RuvC is a nuclease that resolves Holliday junctions, the four-way DNA crossovers formed during recombination. The target here was a RuvC from an unclassified Candidatus Saccharibacteria bacterium, and the site comprised a beta strand, an acid-rich helix beside it and the neighbouring loops.

The target sequence: MKIIGIDPGTGILGFGVIEVLPSKPMRMISAGVIRTPANTPLEDRLVEIYNGLREIIGETNPEVMSIEKLFFAQNVTTAISVSHARGVAMLAGKQASLTIAEYTPLQIKQTLTGYGKADKKQMQEMVKLQLGLSVIPKPDDAADGLAAAITYHLMNRLN

The starting minibinder, 94 residues long: DDDGREYEFVTPAGEVWLEADGEVRRVEVTPLARQGVRQLNPDGDRLAIFVRARIYDKDDDIVATIFSVITLTAAQLALDPDEFARLVAAELLR

Modelled complex:
Amino acid sequence: MKIIGIDPGTGILGFGVIEVLPSKPMRMISAGVIRTPANTPLEDRLVEIYNGLREIIGETNPEVMSIEKLFFAQNVTTAISVSHARGVAMLAGKQASLTIAEYTPLQIKQTLTGYGKADKKQMQEMVKLQLGLSVIPKPDDAADGLAAAITYHLMNRLN
Amino acid sequence: DDDGREYEFVTPAGEVWLEADGEVRRVEVTPLARQGVRQLNPDGDRLAIFVRARIYDKDDDIVATIFSVITLTAAQLALDPDEFARLVAAELLR
Repeated sequence: MKIIGIDPGTGILGFGVIEVLPSKPMRMISAGVIRTPANTPLEDRLVEIYNGLREIIGETNPEVMSIEKLFFAQNVTTAISVSHARGVAMLAGKQASLTIAEYTPLQIKQTLTGYGKADKKQMQEMVKLQLGLSVIPKPDDAADGLAAAITYHLMNRLN
Repeated sequence: DDDGREYEFVTPAGEVWLEADGEVRRVEVTPLARQGVRQLNPDGDRLAIFVRARIYDKDDDIVATIFSVITLTAAQLALDPDEFARLVAAELLR
């Protein structure tokens, strides 16, 4: 089973794809970001996000999309940007017949570290540990994508 | 220009060898033809291109894959594949 995790955003959308096999540790298949130019119209940026997600989904063939849920926003501009990217990601996943799962930042932190207020370094260390990585993928948004994918597996590892 | 219409493109994949953390890693950069090249501004000197960068370790195992939209000039897009890969990898791995 392959799971794509999404850290949504219009300027930078993070993704991570993991593979889970019976009786084997989960492993990273792909991780990275979709970046869109800040000086282009929003609708063009959304097309680029969609096209990028289609390429990633087509290359990795996941069965599940685990996407970070915007539950609490510090400002309206950030919340709106994240919401646009979330909508595009969910559309791409649904069109590819992926199961869509959503988790809050708190759920992701608690699942990975046992601590809902884990900082970025703590989260990155747990991602490395869970996936057996020597180096965490950069930029940080890629690691957040992986964290979302790992969360789905850990929350649903019961047979 | 034709109203910012996307251009057809065919830049083949290029490679660059980069040193990170005392290890030399091969980075393969591929422009994704399916996405095309899109003009970003009225002057036509800024282009957006969708790329895939695959990072390999010394044993040719994939360490990471990065998909990105990057902004380039027409001159940068016309570089030979390995020079293009060097430019793009520097931008992506910054």

None of these binders was made or tested, so every structure and binding effect below is a prediction. Edits always refer to the binder, and the target's residues are marked as such.

## Design 1: V37M/L40P/I62Y

All three edits fell in loops. The starting binder had no reliable pose, so the old residues had no known partners.

The predicted effect was positive, and this became the current lead. Y62 lay against target M28 and S30, hydrogen bonding to S30 and the backbone of A31. M37 grazed target E48, while P40 made no lasting contact. Tyrosine's ring and hydroxyl may have anchored the binder, though no edit was tried alone.

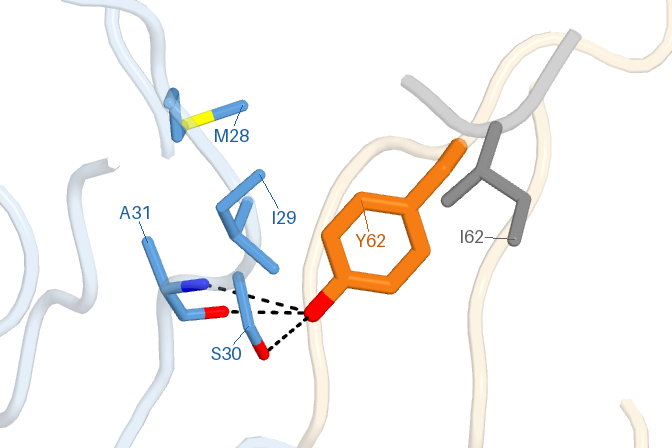
I62Y beside target M28, S30 and A31, with the old side chain in gray, the new one in orange and target residues in blue. Throughout, dashed lines are the polar contacts of just the one model drawn; the description keeps to bonds found in a majority of the models.

## Design 2: Q35G/F50R/D61N/L92I

Q35 had touched target N51 and hydrogen bonded to E55, while F50 rested on target N51 and G52. L92 made a backbone hydrogen bond to target R35, and D61 had no regular partner.

The set was predicted to be neutral and was not kept. G35 lost its contacts, R50 formed a salt bridge with target E48, and binder R52 lost its bridge to target E55. Gains and losses may have cancelled.

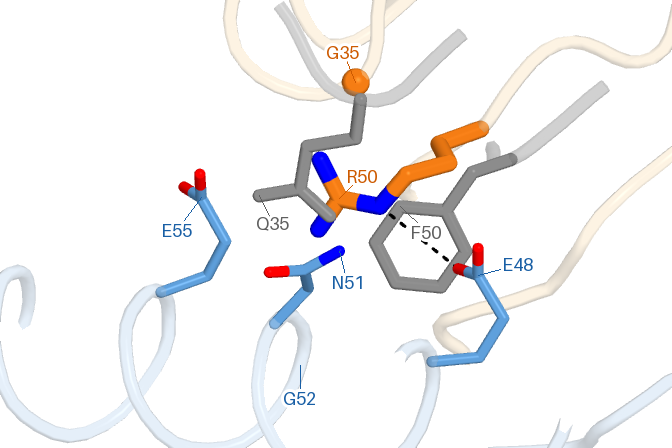
F50R and Q35G with target E48, N51, G52 and E55.

## Design 3: R34Y/Y62F/S68N

R34 had formed a salt bridge with target E55, Y62 had hydrogen bonded to target S30 and A31, and S68 had brushed target R35.

The modelled interface deteriorated sharply, leaving no reliable pose. Removing both a positive charge and the tyrosine hydroxyl plausibly cost important polar contacts, but the blame could not be divided.

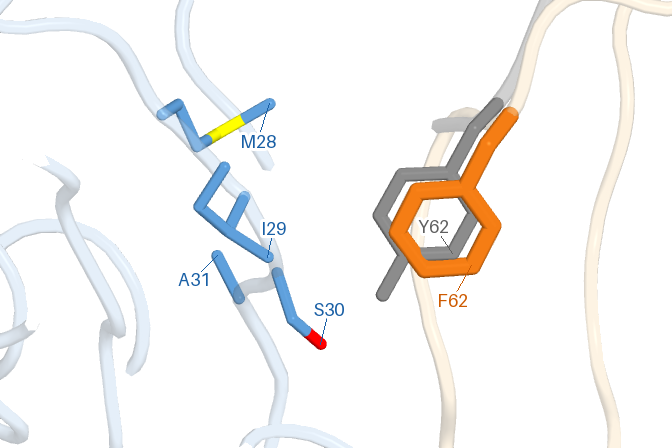
Y62F, laid onto the earlier pose, near target M28, S30 and A31.

## Design 4: L92I

L92, in the binder's second helix, reached target R35 through a backbone hydrogen bond.

Predicted binding was essentially unchanged, and leucine stayed. Isoleucine kept the same bond, as one might expect of a contact made by the main chain.

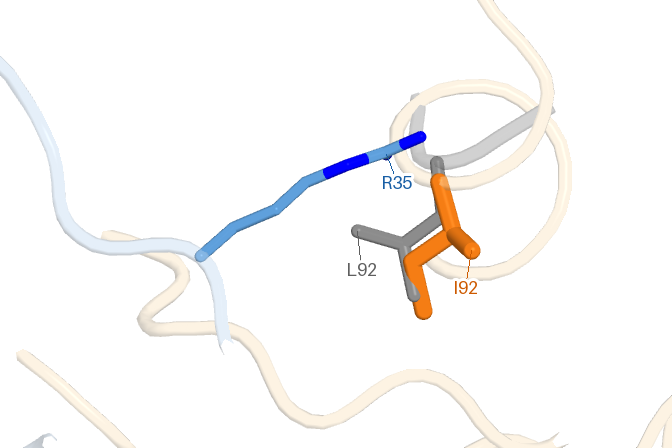
L92I with target R35.

## Design 5: Y62Q/A64W/I66V/F67H

Besides Y62, these edits involved the binder's fourth strand. A64 had skimmed target A31 and K138, and I66 had leaned on target V33 and R35. F67 sat among target F15, I34, G52 and E55, pairing its backbone with V33 and R35.

The combination was predicted to weaken binding, and no dependable pose emerged. Polar histidine may have suited that largely hydrophobic patch poorly, although losing Y62 or adding a bulky tryptophan could also explain the result.

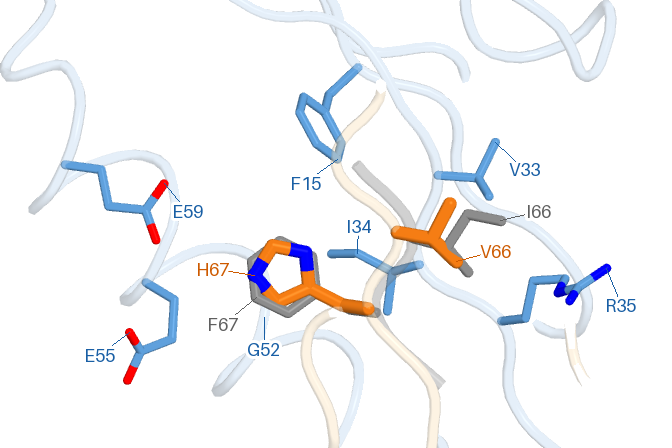
F67H and I66V, laid onto the earlier pose, with target F15, V33, I34 and R35.

## Design 6: A64M

The small A64 side chain only just reached target A31 and K138.

Methionine was predicted to be beneficial, making this the current lead. M64 settled against target G32 and K138, and binder M37 gained contacts with target T40 and D44. The long, flexible side chain probably filled space that alanine had left empty.

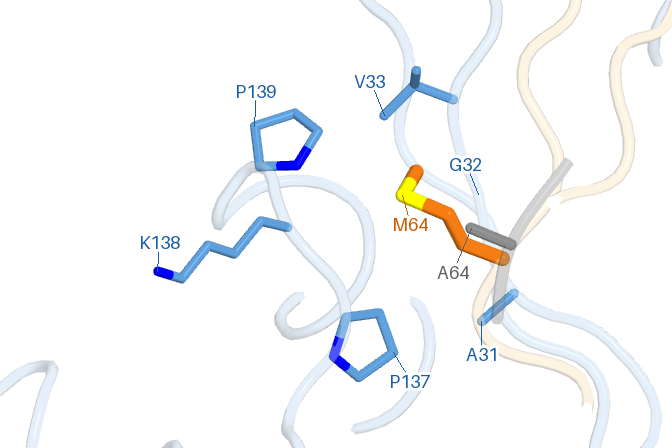
A64M among target A31, G32, K138 and P139.

## Design 7: G36N/Q39M/G44P

Of these loop residues, only Q39 had touched the target, lightly, at T40.

The modelled interface improved, and all three edits were carried forward. M39 packed against target T40, while N36 and P44 found no steady partners. Elsewhere, binder Q35 gained a hydrogen bond to target E48, and M64 reached target P139. Better packing may have helped, as may the stiffening that comes from replacing glycines.

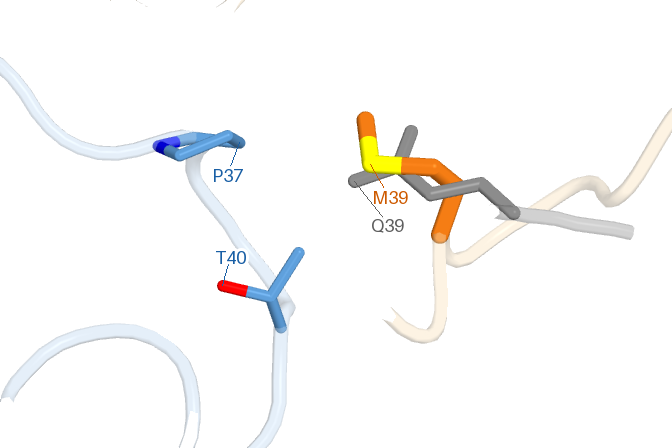
Q39M near target P37 and T40.

## Design 8: D2P/N41D/V63L/S68D

S68 had made glancing contact with target R35. The other three residues had no consistent partners.

These edits were predicted to strengthen binding and joined the current lead. D68 formed a salt bridge with target R35, despite lying near the like-charged E48, and L63 brushed target M28 and V135. Binder F50 gained contact with target E48 as Q35 lost it. The new charge pair was a plausible contributor, though it was not isolated.

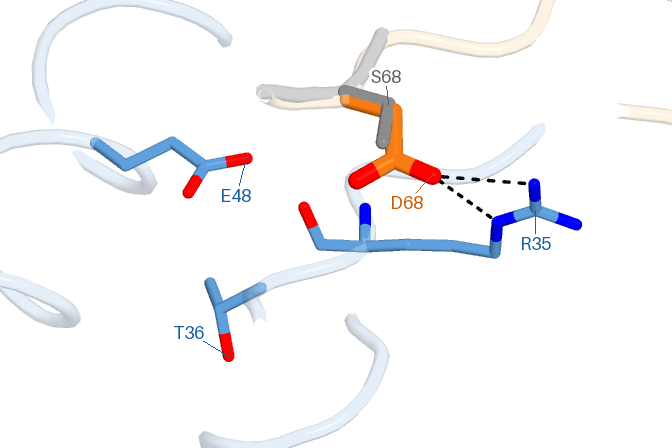
S68D with target R35, T36 and E48.

## Design 9: R46T/F50R/L92V

F50 now lay across target E48, N51 and G52, and L92 retained its backbone bond to target R35. R46 had no lasting target contact.

The predicted effect was strongly negative. R50 formed a salt bridge with target E48 but left G52, while V92 kept the backbone bond and T46 found no partner. These modest shifts did not explain so large a drop.

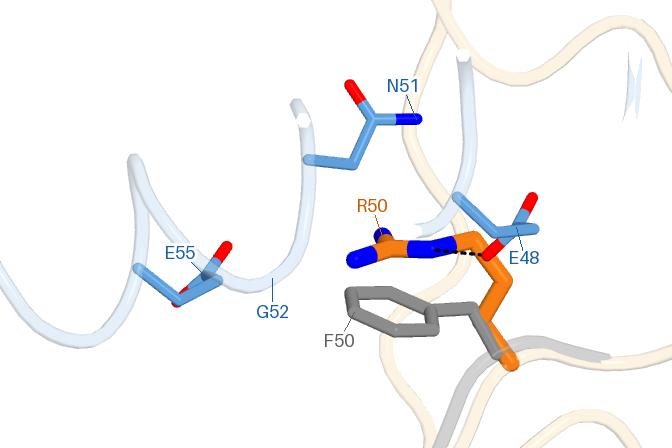
F50R with target E48, N51, G52 and E55.

## Design 10: Q35A/F50R/L92V

F50R and L92V returned, this time with an edit at Q35, which had hydrogen bonded to target N51.

The trio was predicted to be neutral, so the current lead stood. A35 grazed target E48, and R50 bridged to both E48 and E55. The contrast with design 9 suggested either that R46T had been costly or that arginine at 50 fitted better with a small residue at 35, as it also had in design 2.

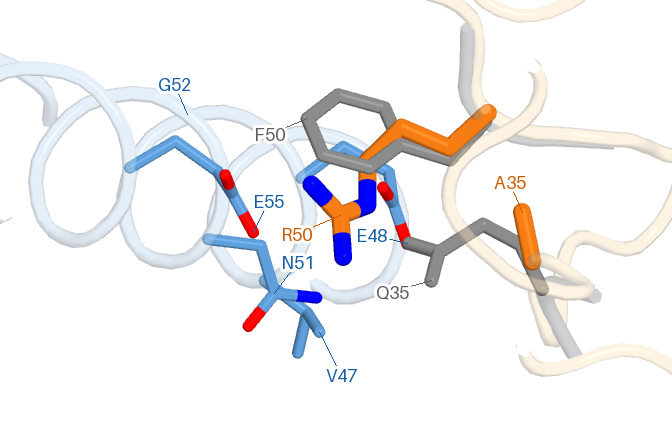
F50R and Q35A with target E48, N51 and E55.

## Design 11: P2L/P31L/M37V

M37 had nestled among target P37, T40, D44 and E48. Neither binder proline had a steady target contact.

The edits were predicted to diminish binding greatly. V37 no longer held the target, and neighbouring R38 lost its salt bridge to target E43 and its backbone bond to D44. Valine was probably too short to seat this loop, though replacing the prolines may also have altered the binder's shape.

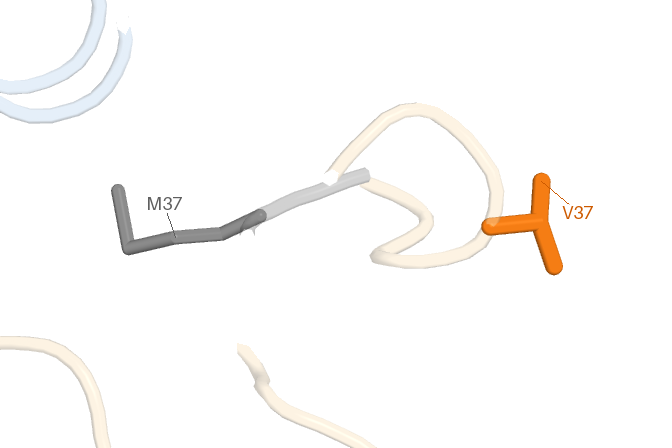
M37V, with the old binder laid onto the new pose and no target residue close enough to draw.

## Design 12: L77R

L77, in the binder's first helix, had no regular contact with the target.

Arginine was predicted to be deleterious. It found no partner either, so the contacts offered no explanation. One possibility is that the charge disturbed the binder's own packing.

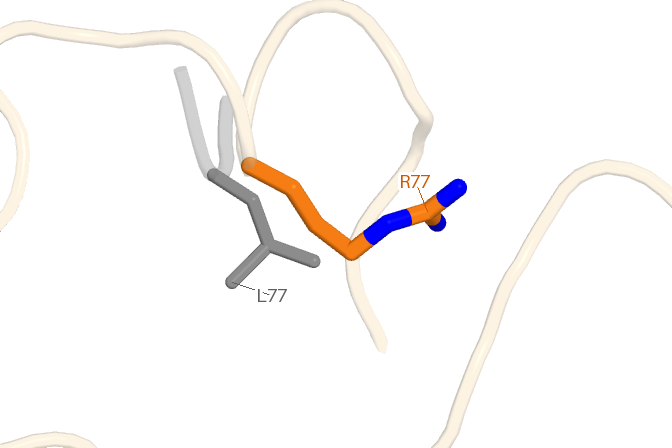
L77R, with no target residue close enough to draw.

## Design 13: V16T/Q35A/L47I

Q35 had hydrogen bonded to target N51, while V16 and L47 had no stable partners on the target.

Predicted binding hardly moved, and the edits were set aside. A35 packed against target E48, which binder F50 no longer touched, and F67 picked up target I56. The contacts seemed to have been reshuffled without net gain.

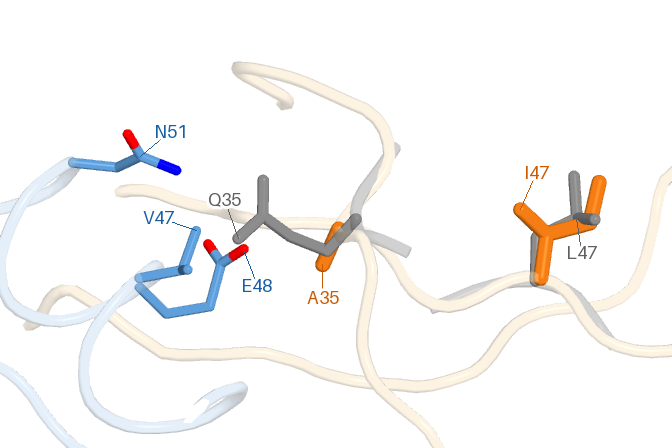
Q35A and L47I with target V47, E48 and N51.

## Design 14: M39T/R52H/F67Y

By this point M39 rested on target P37. R52 formed salt bridges with target E55 and E59, and F67 lay among target F15, I34, G52 and E55.

The modelled interface deteriorated substantially. H52 lost the target altogether, and T39 only skimmed target T40. Y67 kept the backbone pairing but exchanged target G52 for I56. Shorter and mostly uncharged, histidine was a likely culprit, though the other edits may have contributed.

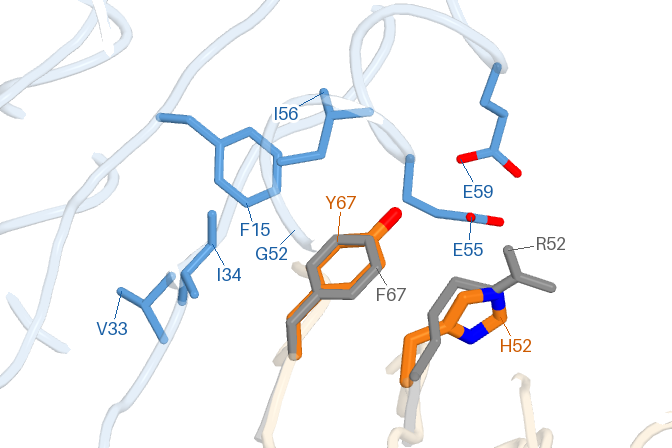
F67Y and R52H with target F15, I34, E55, I56 and E59.

## Design 15: R38L/T65H/V69S

R38 had touched target P41 and formed salt bridges with E43 and D44. T65 lay on target F15 and paired its backbone with A31 and V33, while V69 contacted target P37 and E48.

A large loss of binding was predicted. H65 and S69 gained hydrogen bonds to target E59 and E48, respectively, but L38 made no lasting contact and binder M37 lost much of its packing. As in design 11, positions 37 and 38 lost contacts together, suggesting that they supported each other.

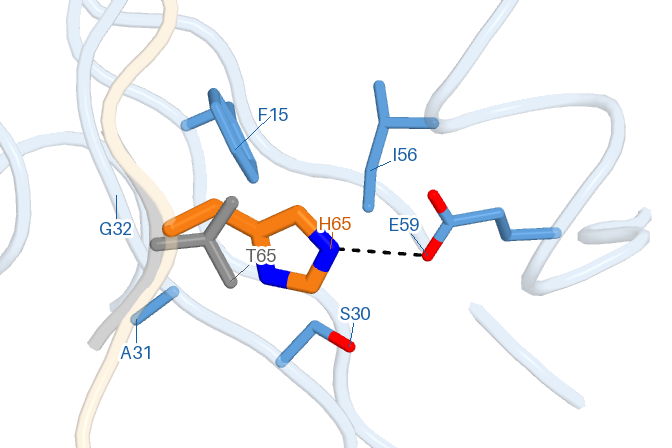
T65H with target F15, A31, I56 and E59.

## Design 16: Q35A

Here Q35, the hydrogen-bond partner of target N51, was edited alone.

The predicted effect was neutral, and glutamine stayed. A35 again took over contact with target E48 from binder F50, while M37 reached target R45. The bond to N51 appeared dispensable, or at least easily compensated.

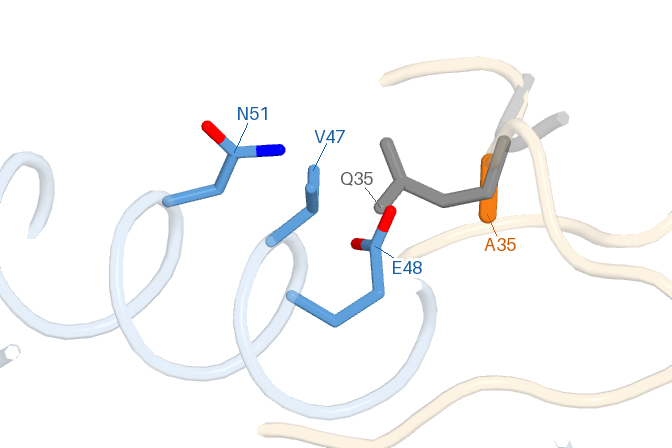
Q35A with target V47, E48 and N51.

## Design 17: D1E/P40R/F50L

P40 had rested on target N39, and F50 had covered target E48, N51 and G52. D1 had no steady partner.

The set was predicted to weaken binding severely. R40 added a backbone hydrogen bond to target N39, but L50 made only faint contact with target E48 and N51. Binder M39 lost target P37, and R52 lost its bridge to target E55. Leucine may have covered the helix too poorly, or removing proline may have loosened the loop.

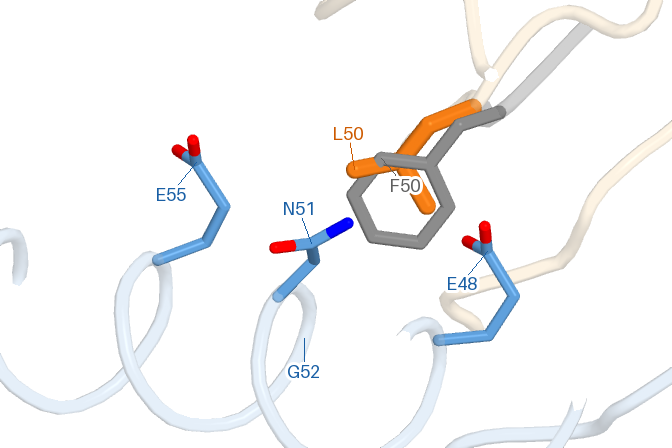
F50L with target E48, N51, G52 and E55.

## What the target wants

Design 8 was the best overall, with a confidently modelled interface and far better predicted binding than the start. It carried D2P/G36N/V37M/Q39M/L40P/N41D/G44P/I62Y/V63L/A64M/S68D.

Its sequence: DPDGREYEFVTPAGEVWLEADGEVRRVEVTPLARQNMRMPDPDPDRLAIFVRARIYDKDDDYLMTIFDVITLTAAQLALDPDEFARLVAAELLR

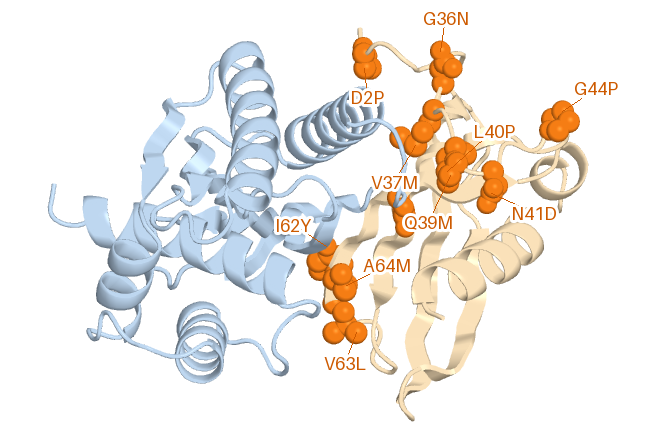
The final complex, with the target in pale blue, the binder in pale orange and side chains that differ from the start as orange spheres.

The predictions favored a binder strand that paired with target A31, V33 and R35 through positions 65 and 67. Around it, they favored tyrosine at 62 for packing and hydrogen bonding, phenylalanine at 67 against target F15 and I34, and aspartate at 68 facing target R35. Methionine at 64, beside target K138 and P139, was the only gain traced to a single edit.

Along the acidic helix, the favored design placed binder R38 against target E43 and D44, and R5, R52 and R54 around target E55 and E59. M37 supplied a long hydrophobic side chain where the target's loop met the helix, and F50 covered the helix face. Binder positions 35 and 92 tolerated alanine and isoleucine, respectively.

The predictions argued against arginine at 77. With less certainty, because the edits came in groups, they also disfavored shortening M37, removing the charge at 38 or 52, putting leucine at 50, and replacing Y62 or F67.